# Editing a nanobody against an ANTAR domain

A binder at this site has to settle on a largely helical surface where arginines and carboxylates lie close to aromatic and aliphatic side chains. It must cover the nonpolar patches without stranding a charge or a hydroxyl away from water. The target is an ANTAR domain-containing protein from Candidatus Scatomorpha, possibly just one domain of it, and the binder is a 124-residue nanobody.

Target sequence: MLVEEIRLVNRAKLILIKMRGMSEGEAHRFIVRSAMDRCVRKRAVAQEIIDYHEKYEEKRGSTRNAEGNSHRP

Starting nanobody: QVQLQESGGGLVQTGGSLRLSCKASGRTSSISSVAWSRQAPGKQREFVASINNLFGDTYYSGSVKGRFTVSRDNAKETVYLQMNDLKPEDSAVYYCAATVLVEDSYRVTRDEYWGRGTQVTVSS

This is the structural model for those sequences.
């Protein structure tokens, strides 16, 4: 598993724990089962969870044309 | 690829009800969410409702909240829009759109697929 994938999966687990009340084990199994059932990698499921969380945390903030580097304003 | 087909539109009296269907085919396991939008003549397309695949969470525009319900039947690969207490201002072409996960060797991106639309006309 790539380092990037591990980081995405861990971030997604934290979101599931905080926002959905899952245990760490439940969050892990959710990601693994979703990836398996949909024939996609765990990274894809993790990114989907992260993107879903960001969509609901977003306050209709302005769209930035410089999104190619998200670390810059 | 994903294909979407809307159905269930038609002519209905004010206060009436309709149920729209959005049937998905193709690589449907990659669908992340389905949204309903509508467009009346001379107006910009507007968001109506959506449902996500991960949790089944639903979202509604303010103009339809309390009157419309979006739901999903995974066995039939179909998303429904139940429209109650219809008003003349609900008249529009209704479109469903799917956000789909797209994989390559190193990235996950998203594509959006749209149906052809179904006409809803609410008479006085």
């Amino acid at each position: 598993m790539l380092v990037e994938e591990i980081r995405l999966v861990n971030r997604a687990k934290l979101i599931l724990i905080k926002m959905r009340g899952m245990s760490e084990g439940e969050a892990h199994r959710f990601i693994v089962r979703s990836a398996m059932d949909r024939c996609v990698r765990k990274r894809a499921v993790a990114q989907e969870i992260i993107d879903y969380h960001e969509k609901y945390e977003e306050k209709r903030g302005s769209t930035r044309n410089a999104e190619g580097n998200s670390h810059r304003p | 690829q994903v294909q979407l087909q809307e159905s269930g539109g038609g002519l209905v009296q004010t206060g009436g009800s309709l149920r729209l269907s959005c049937k998905a085919s193709g690589r449907t396991s990659s669908i992340s969410s389905v949204a309903w939008s509508r467009q009346a003549p001379g107006k910009q397309r507007e968001f109506v409702a959506s449902i996500n695949n991960l949790f089944g969470d639903t979202y509604y525009s303010g103009s339809v909240k309390g009157r419309f319900t979006v739901s999903r039947d995974n066995a039939k690969e179909t998303v429904y829009l139940q429209m109650n207490d219809l008003k003349p201002e609900d008249s529009a072409v209704y479109y469903c759109a799917a956000t789909v996960l797209v994989e390559d060797s190193y990235r996950v991106t998203r594509d959006e697929y749209w149906g052809r639309g179904t006409q809803v006309t609410v008479s006085s």

Every structure here comes from a model, and every effect on binding is predicted from those structures rather than measured. Residues are numbered sequentially along each chain, not by an antibody scheme. Each step edits the working design, meaning the best so far. At the outset this is the starting nanobody, which has no reliable modelled placement on the target.

## Step 1: tyrosine 106 to tryptophan

What tyrosine 106 to tryptophan does to predicted binding is leave it about as is. The edit enlarges an aromatic side chain in the binder's CDR3, but neither version docks convincingly, so there are no contacts to compare. The starting nanobody remains the working design.

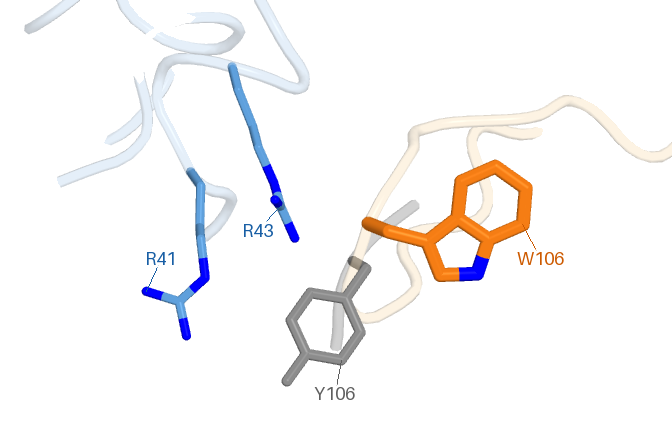
Tyrosine 106 to tryptophan near target Arg41 and Arg43, with the old side chain gray, the new one orange and target residues blue. The close-ups each come from a single predicted structure, whose polar contacts are dashed; the discussion ignores those that don't recur across predictions.

## Step 2: serine 29 to aspartate and serine 105 to arginine

As for serine 29 to aspartate with serine 105 to arginine, the binder ends up binding worse in the prediction. The pair adds a negative charge to CDR1 and a positive one to CDR3. The placement stays uncertain and the two effects cannot be separated. Both edits are dropped.

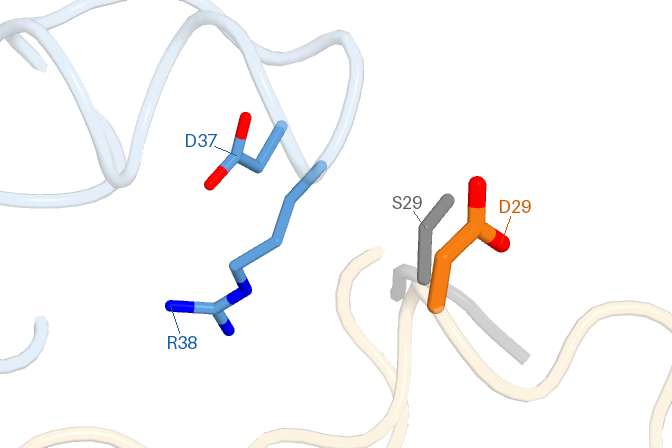
Serine 29 to aspartate, with target Asp37 and Arg38.

## Step 3: tyrosine 106 to isoleucine

Relative to the working design, tyrosine 106 to isoleucine is predicted to bind about the same. A branched aliphatic group does no better than the CDR3 ring, though an unsettled complex says little about side-chain preferences. Tyrosine stays.

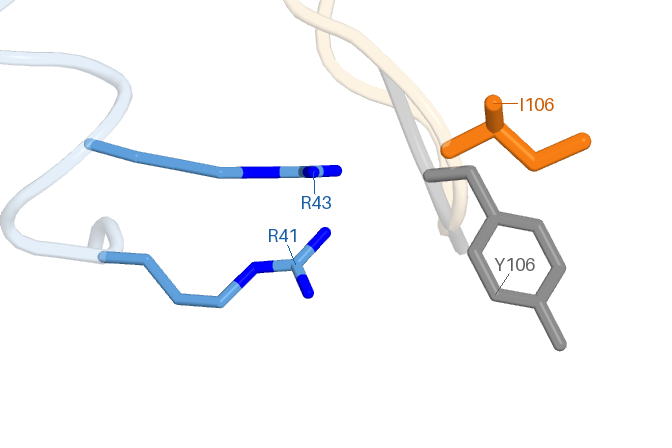
Tyrosine 106 to isoleucine, with target Arg41 and Arg43.

## Step 4: leucine 54 to valine

What leucine 54 to valine does to modelled binding is weaken it. Valine is shorter and may offer less nonpolar surface from CDR2, but there are no trustworthy contacts to test that idea. Leucine stays.

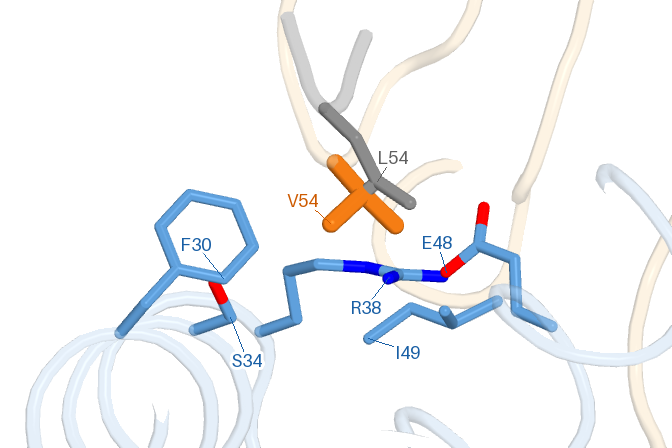
Leucine 54 to valine, with target Phe30, Glu48 and Ile49 among the residues drawn.

## Step 5: valine 108 to isoleucine

With valine 108 to isoleucine, the binder ends up with weaker predicted binding. The edit adds just one carbon in CDR3, and with neither version reliably placed, the cost is unexplained. It is discarded.

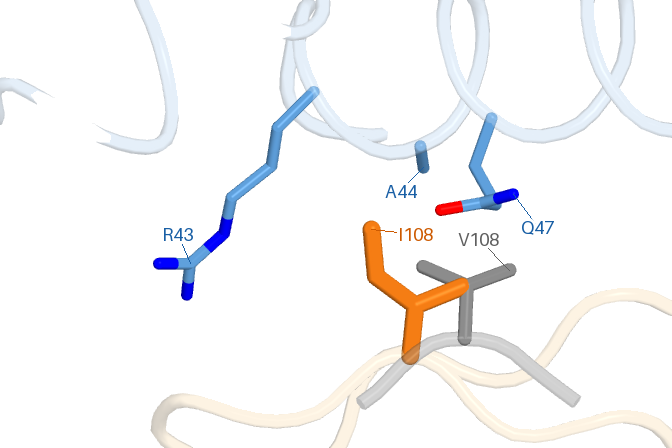
Valine 108 to isoleucine, with target Arg43, Ala44 and Gln47.

## Step 6: leucine 101 to asparagine and valine 108 to isoleucine

Relative to the working design, leucine 101 to asparagine with valine 108 to isoleucine is expected to bind worse. The complex remains unsettled. Since Ile108 is unfavorable alone, we cannot pin the loss on the polar amide at CDR3 position 101. Neither edit is kept.

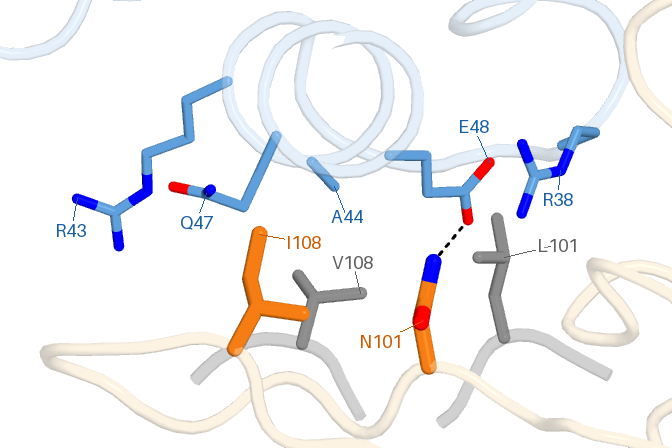
Leucine 101 to asparagine and valine 108 to isoleucine, with target Arg38, Arg43, Ala44, Gln47 and Glu48.

## Step 7: tyrosine 59 to valine and arginine 110 to alanine

Together, tyrosine 59 to valine and arginine 110 to alanine weaken predicted binding. They remove a ring from CDR2 and a charge from CDR3, and without a dependable placement we cannot say which matters. Both original residues stay.

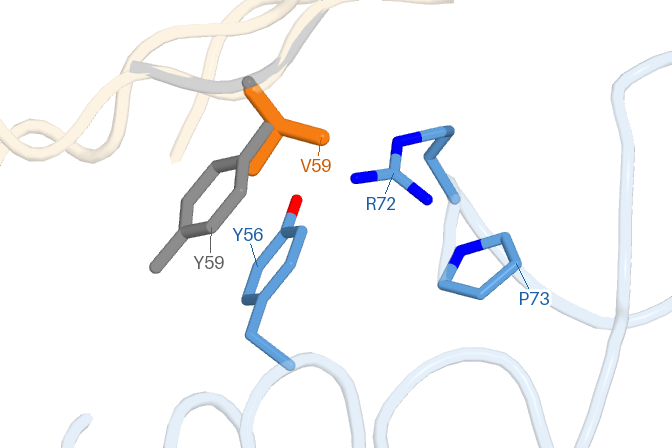
Tyrosine 59 to valine, with target Tyr56, Arg72 and Pro73 and the old binder laid onto the new pose.

## Step 8: serine 29 to glycine

As for serine 29 to glycine, the binder ends up binding far better in the model. A well-defined complex appears, with a backbone hydrogen bond between Gly29 in CDR1 and target Arg38. Glycine can adopt backbone angles that other residues find costly, so it plausibly lets the loop settle against the target. Gly29 enters the working design.

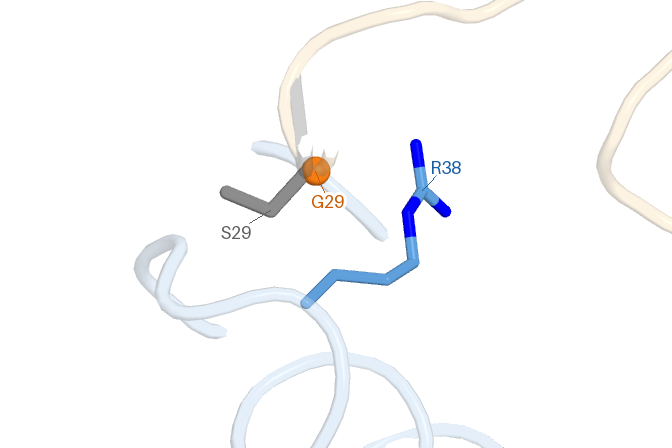
Serine 29 to glycine, with target Arg38 and the old binder laid onto the new pose.

## Step 9: asparagine 53 to arginine

Relative to the working design, asparagine 53 to arginine is predicted to bind better. Asn53 in CDR2 only grazes target Arg38, whereas Arg53 lies against it. This brings like charges together, and binder Glu103 also loses a salt bridge to target Arg43. Arginines can stack their flat guanidinium groups, however, and the added packing may outweigh both costs. Arg53 is carried forward.

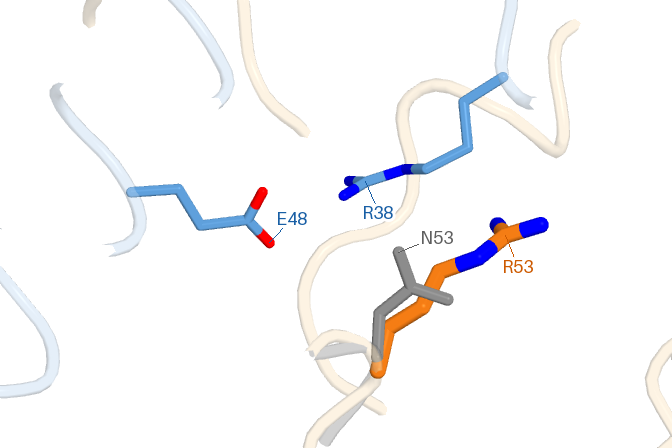
Asparagine 53 to arginine, with target Arg38 and Glu48.

## Step 10: glutamate 103 to arginine

What glutamate 103 to arginine does to computed binding is weaken it. Glu103 in CDR3 forms a salt bridge with target Arg41, hydrogen-bonds to its backbone, and rests against it and Ala44. Arg103 pairs with target Asp51 instead, and the binder shifts.

Binder Ser32 loses its hydrogen bond to target Glu48, binder Leu101 loses its packing there, and binder Asp104 loses a backbone hydrogen bond with target Arg43. The new salt bridge apparently cannot repay all this, and glutamate stays.

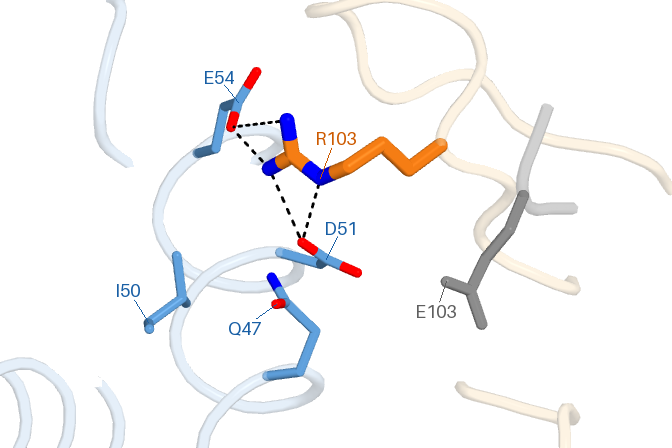
Glutamate 103 to arginine, with target Gln47, Ile50, Asp51 and Glu54 and the old binder laid onto the new pose.

## Step 11: glycine 29 to arginine

With glycine 29 to arginine, the binder ends up binding worse in the prediction. Arg29 keeps the backbone hydrogen bond with target Arg38 and adds packing against it, while a shift brings binder Phe55 onto target His53. These gains do not explain the loss, which may reflect reduced backbone freedom in CDR1. Glycine stays.

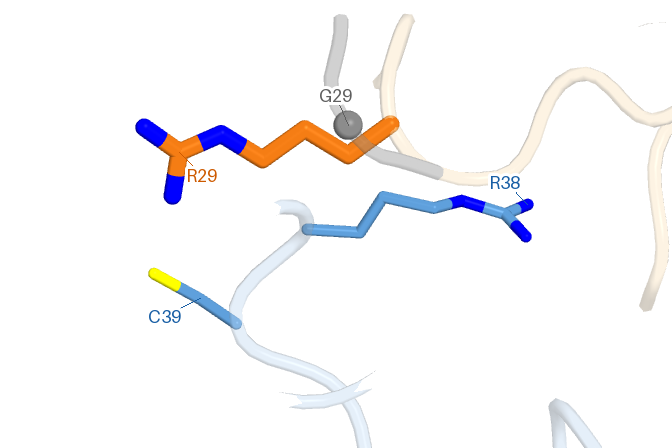
Glycine 29 to arginine, with target Arg38 and Cys39.

## Step 12: glycine 56 to aspartate

Relative to the working design, glycine 56 to aspartate is expected to bind better. Neither residue at this CDR2 position touches the target consistently. The binder shifts, and its Val108 and Arg110 stop packing against target Arg43 and Asp51, respectively. The contacts do not account for the gain, which could come from loop shape or overall charge. Asp56 is kept.

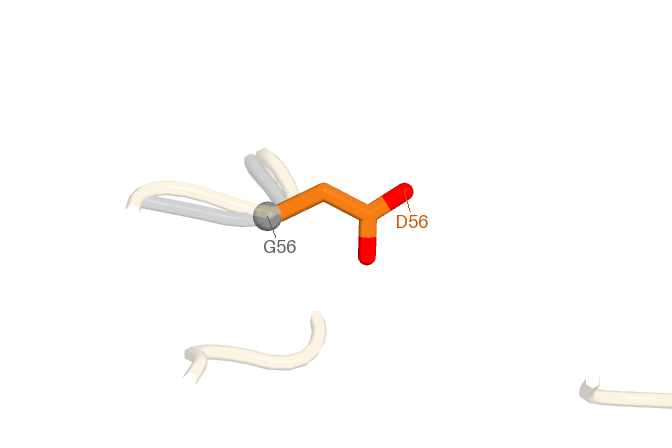
Glycine 56 to aspartate, with no target residue close enough to draw.

## Step 13: serine 50 to tyrosine and glutamate 112 to glycine

Together, serine 50 to tyrosine and glutamate 112 to glycine strengthen predicted binding. Ser50 in CDR2 makes no lasting contact, but Tyr50 reaches target Tyr52 and Tyr56 as the binder shifts. CDR3 position 112 has no consistent contact before or after. Packing among the rings is an appealing explanation, but neither edit is tested alone, so the credit belongs to the pair. Both join the working design.

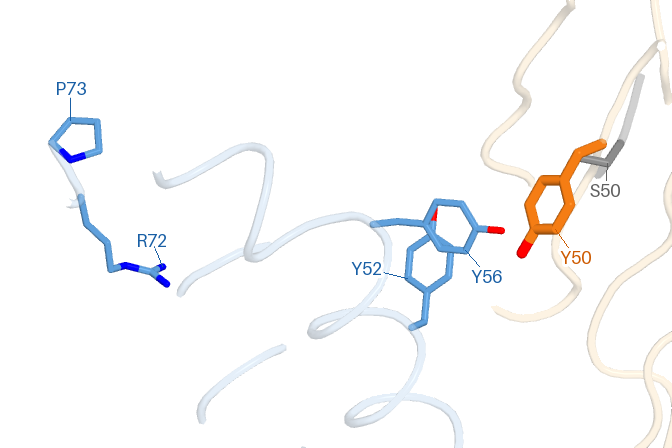
Serine 50 to tyrosine, with target Tyr52, Tyr56, Arg72 and Pro73.

## Step 14: glutamate 103 to leucine

As for glutamate 103 to leucine, the binder ends up with far weaker modelled binding. Glu103 now packs against target Arg41 and Ala44, and leucine might seem able to do the same, yet the complex loses its reliable placement. Since arginine also does worse here, the negative charge probably matters beside the target's arginines, even without a persistent salt bridge. Glutamate stays.

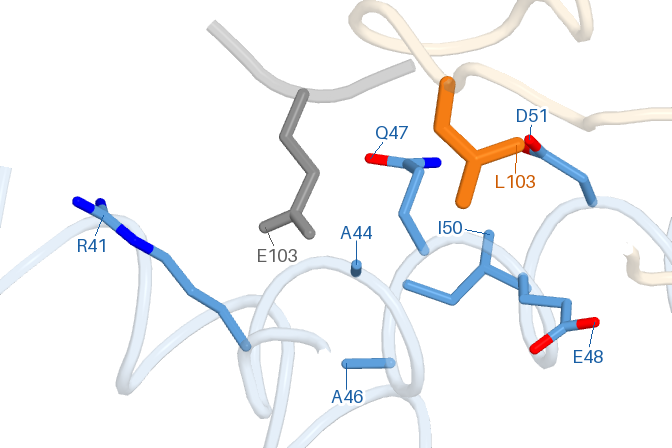
Glutamate 103 to leucine, with target Arg41 and Ala44 among the residues drawn and the variant laid onto the earlier design's pose.

## Step 15: serine 32 to tyrosine and tyrosine 50 to isoleucine

Relative to the working design, serine 32 to tyrosine with tyrosine 50 to isoleucine is predicted to bind far worse. Beforehand, Ser32 in CDR1 sits against target Glu48 and hydrogen-bonds to it, while binder Tyr50 meets target Tyr52 and Tyr56. Afterward, no convincing complex remains. Crowding at 32, the missing ring at 50, or both could be responsible. Neither edit is kept.

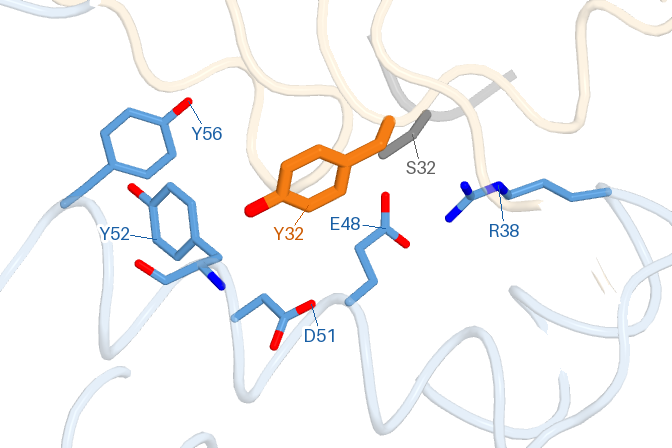
Serine 32 to tyrosine, with target Arg38, Glu48, Asp51, Tyr52 and Tyr56.

## Step 16: glycine 29 to serine and serine 30 to asparagine

What glycine 29 to serine and serine 30 to asparagine do to predicted binding is weaken it. Ser29 keeps the backbone hydrogen bond with target Arg38, so that bond does not require glycine. Asn30, like Ser30, only brushes target Arg38 and Val40.

The larger changes lie beyond these CDR1 positions. The binder shifts, its Tyr50 leaves target Tyr52 and Tyr56 for Lys55, and its Asp57 loses a hydrogen bond to target Tyr52. New backbone hydrogen bonds linking binder Ser32 and Arg53 with that tyrosine apparently do not compensate. The result fits a preference for Gly29, though Asn30 may contribute. Both edits are dropped.

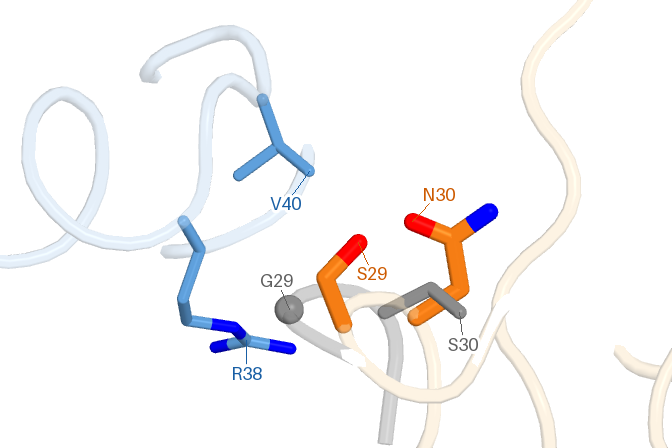
Glycine 29 to serine and serine 30 to asparagine, with target Arg38 and Val40.

## Step 17: tyrosine 106 to valine

With tyrosine 106 to valine, the binder is expected to bind about as well as before. Valine gives up the ring's packing on target Met1 but keeps the backbone hydrogen bond with target Arg43, and binder Phe47 gains contact with target Arg72. As with tryptophan and isoleucine, the side chain seems to matter little. Tyrosine stays.

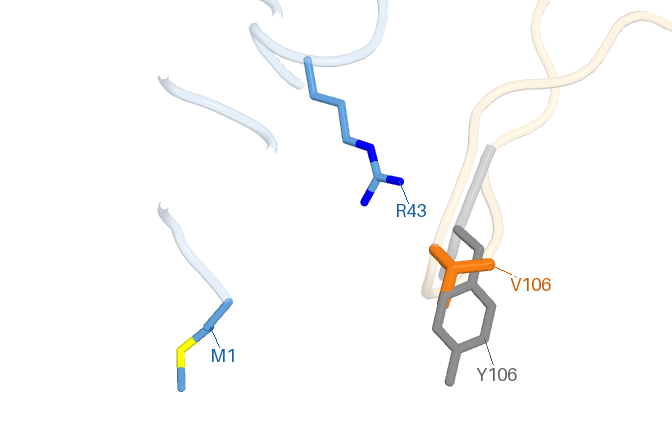
Tyrosine 106 to valine, with target Met1 and Arg43.

## Step 18: phenylalanine 55 to tyrosine

Relative to the working design, phenylalanine 55 to tyrosine is predicted to bind far worse. Phe55 in CDR2 nestles among target Leu16, Arg20, Phe30 and Tyr52, and with tyrosine the binder can no longer be placed reliably. The only addition is a hydroxyl, which probably lacks either room or a hydrogen-bond partner in this largely nonpolar patch. Phenylalanine stays.

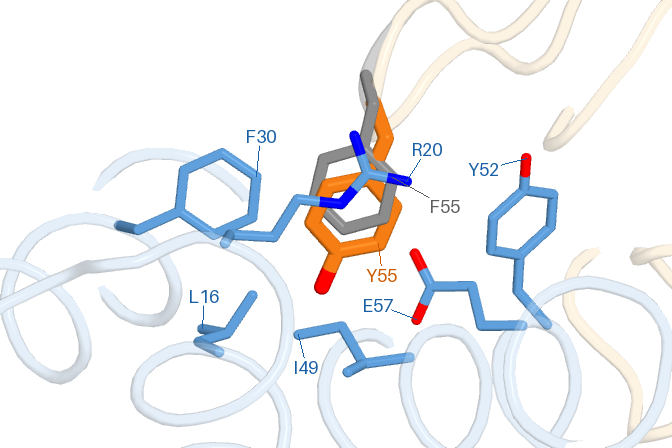
Phenylalanine 55 to tyrosine, with target Leu16, Arg20, Phe30, Ile49, Tyr52 and Glu57 and the variant laid onto the earlier design's pose.

## The resulting design

The best design comes from step 13 and carries Gly29, Tyr50, Arg53, Asp56 and Gly112. Its modelled interface is well defined, and its predicted binding is far better than that of the starting nanobody.

Final nanobody: QVQLQESGGGLVQTGGSLRLSCKASGRTGSISSVAWSRQAPGKQREFVAYINRLFDDTYYSGSVKGRFTVSRDNAKETVYLQMNDLKPEDSAVYYCAATVLVEDSYRVTRDGYWGRGTQVTVSS

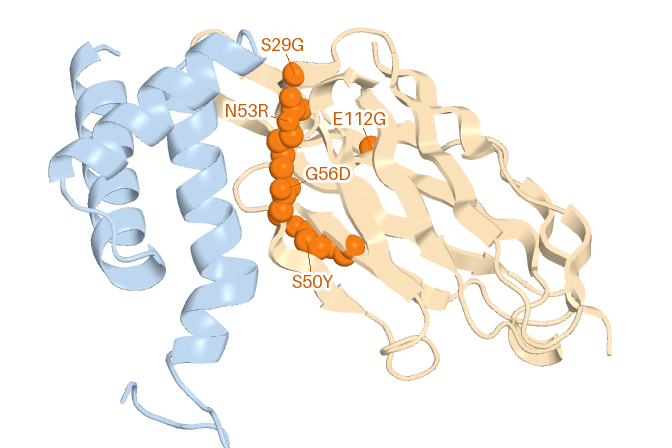
The whole final complex, with the target pale blue, the binder pale orange and side chains that differ from the start as orange spheres.

## What this target wants from a binder

The predictions favor a nonpolar and aromatic center in CDR2. Binder Leu54 covers target Phe30, Glu48 and Ile49, with Phe55 in the neighboring patch. Binder Tyr50, Asn52, Asp57 and Tyr59 gather around target Tyr52 and Tyr56, and Asp57 also forms a salt bridge with target Arg20. Avoid shortening Leu54 or adding a hydroxyl to Phe55.

Around target Arg38, they favor backbone hydrogen bonds from binder Gly29 and Ile31, with glycine the best residue tried at 29, and packing from Arg53 despite its charge. The binder's small, polar Ser32 suits target Glu48, although it is never varied alone.

In CDR3, they favor glutamate at 103 beside target Arg41, rather than arginine or leucine. Binder Leu101 and Val108 pack around target Ala44, with valine preferred to isoleucine at 108, and binder Arg110 pairs with target Asp51. Binder positions 105 and 106 make backbone hydrogen bonds with target Arg43, and 106 tolerates varied hydrophobic side chains. Asp56 is favored for reasons the contacts leave open, and Gly112 is supported only alongside Tyr50. Above all, the predictions caution against gaining a local contact at the price of those already holding the binder in place.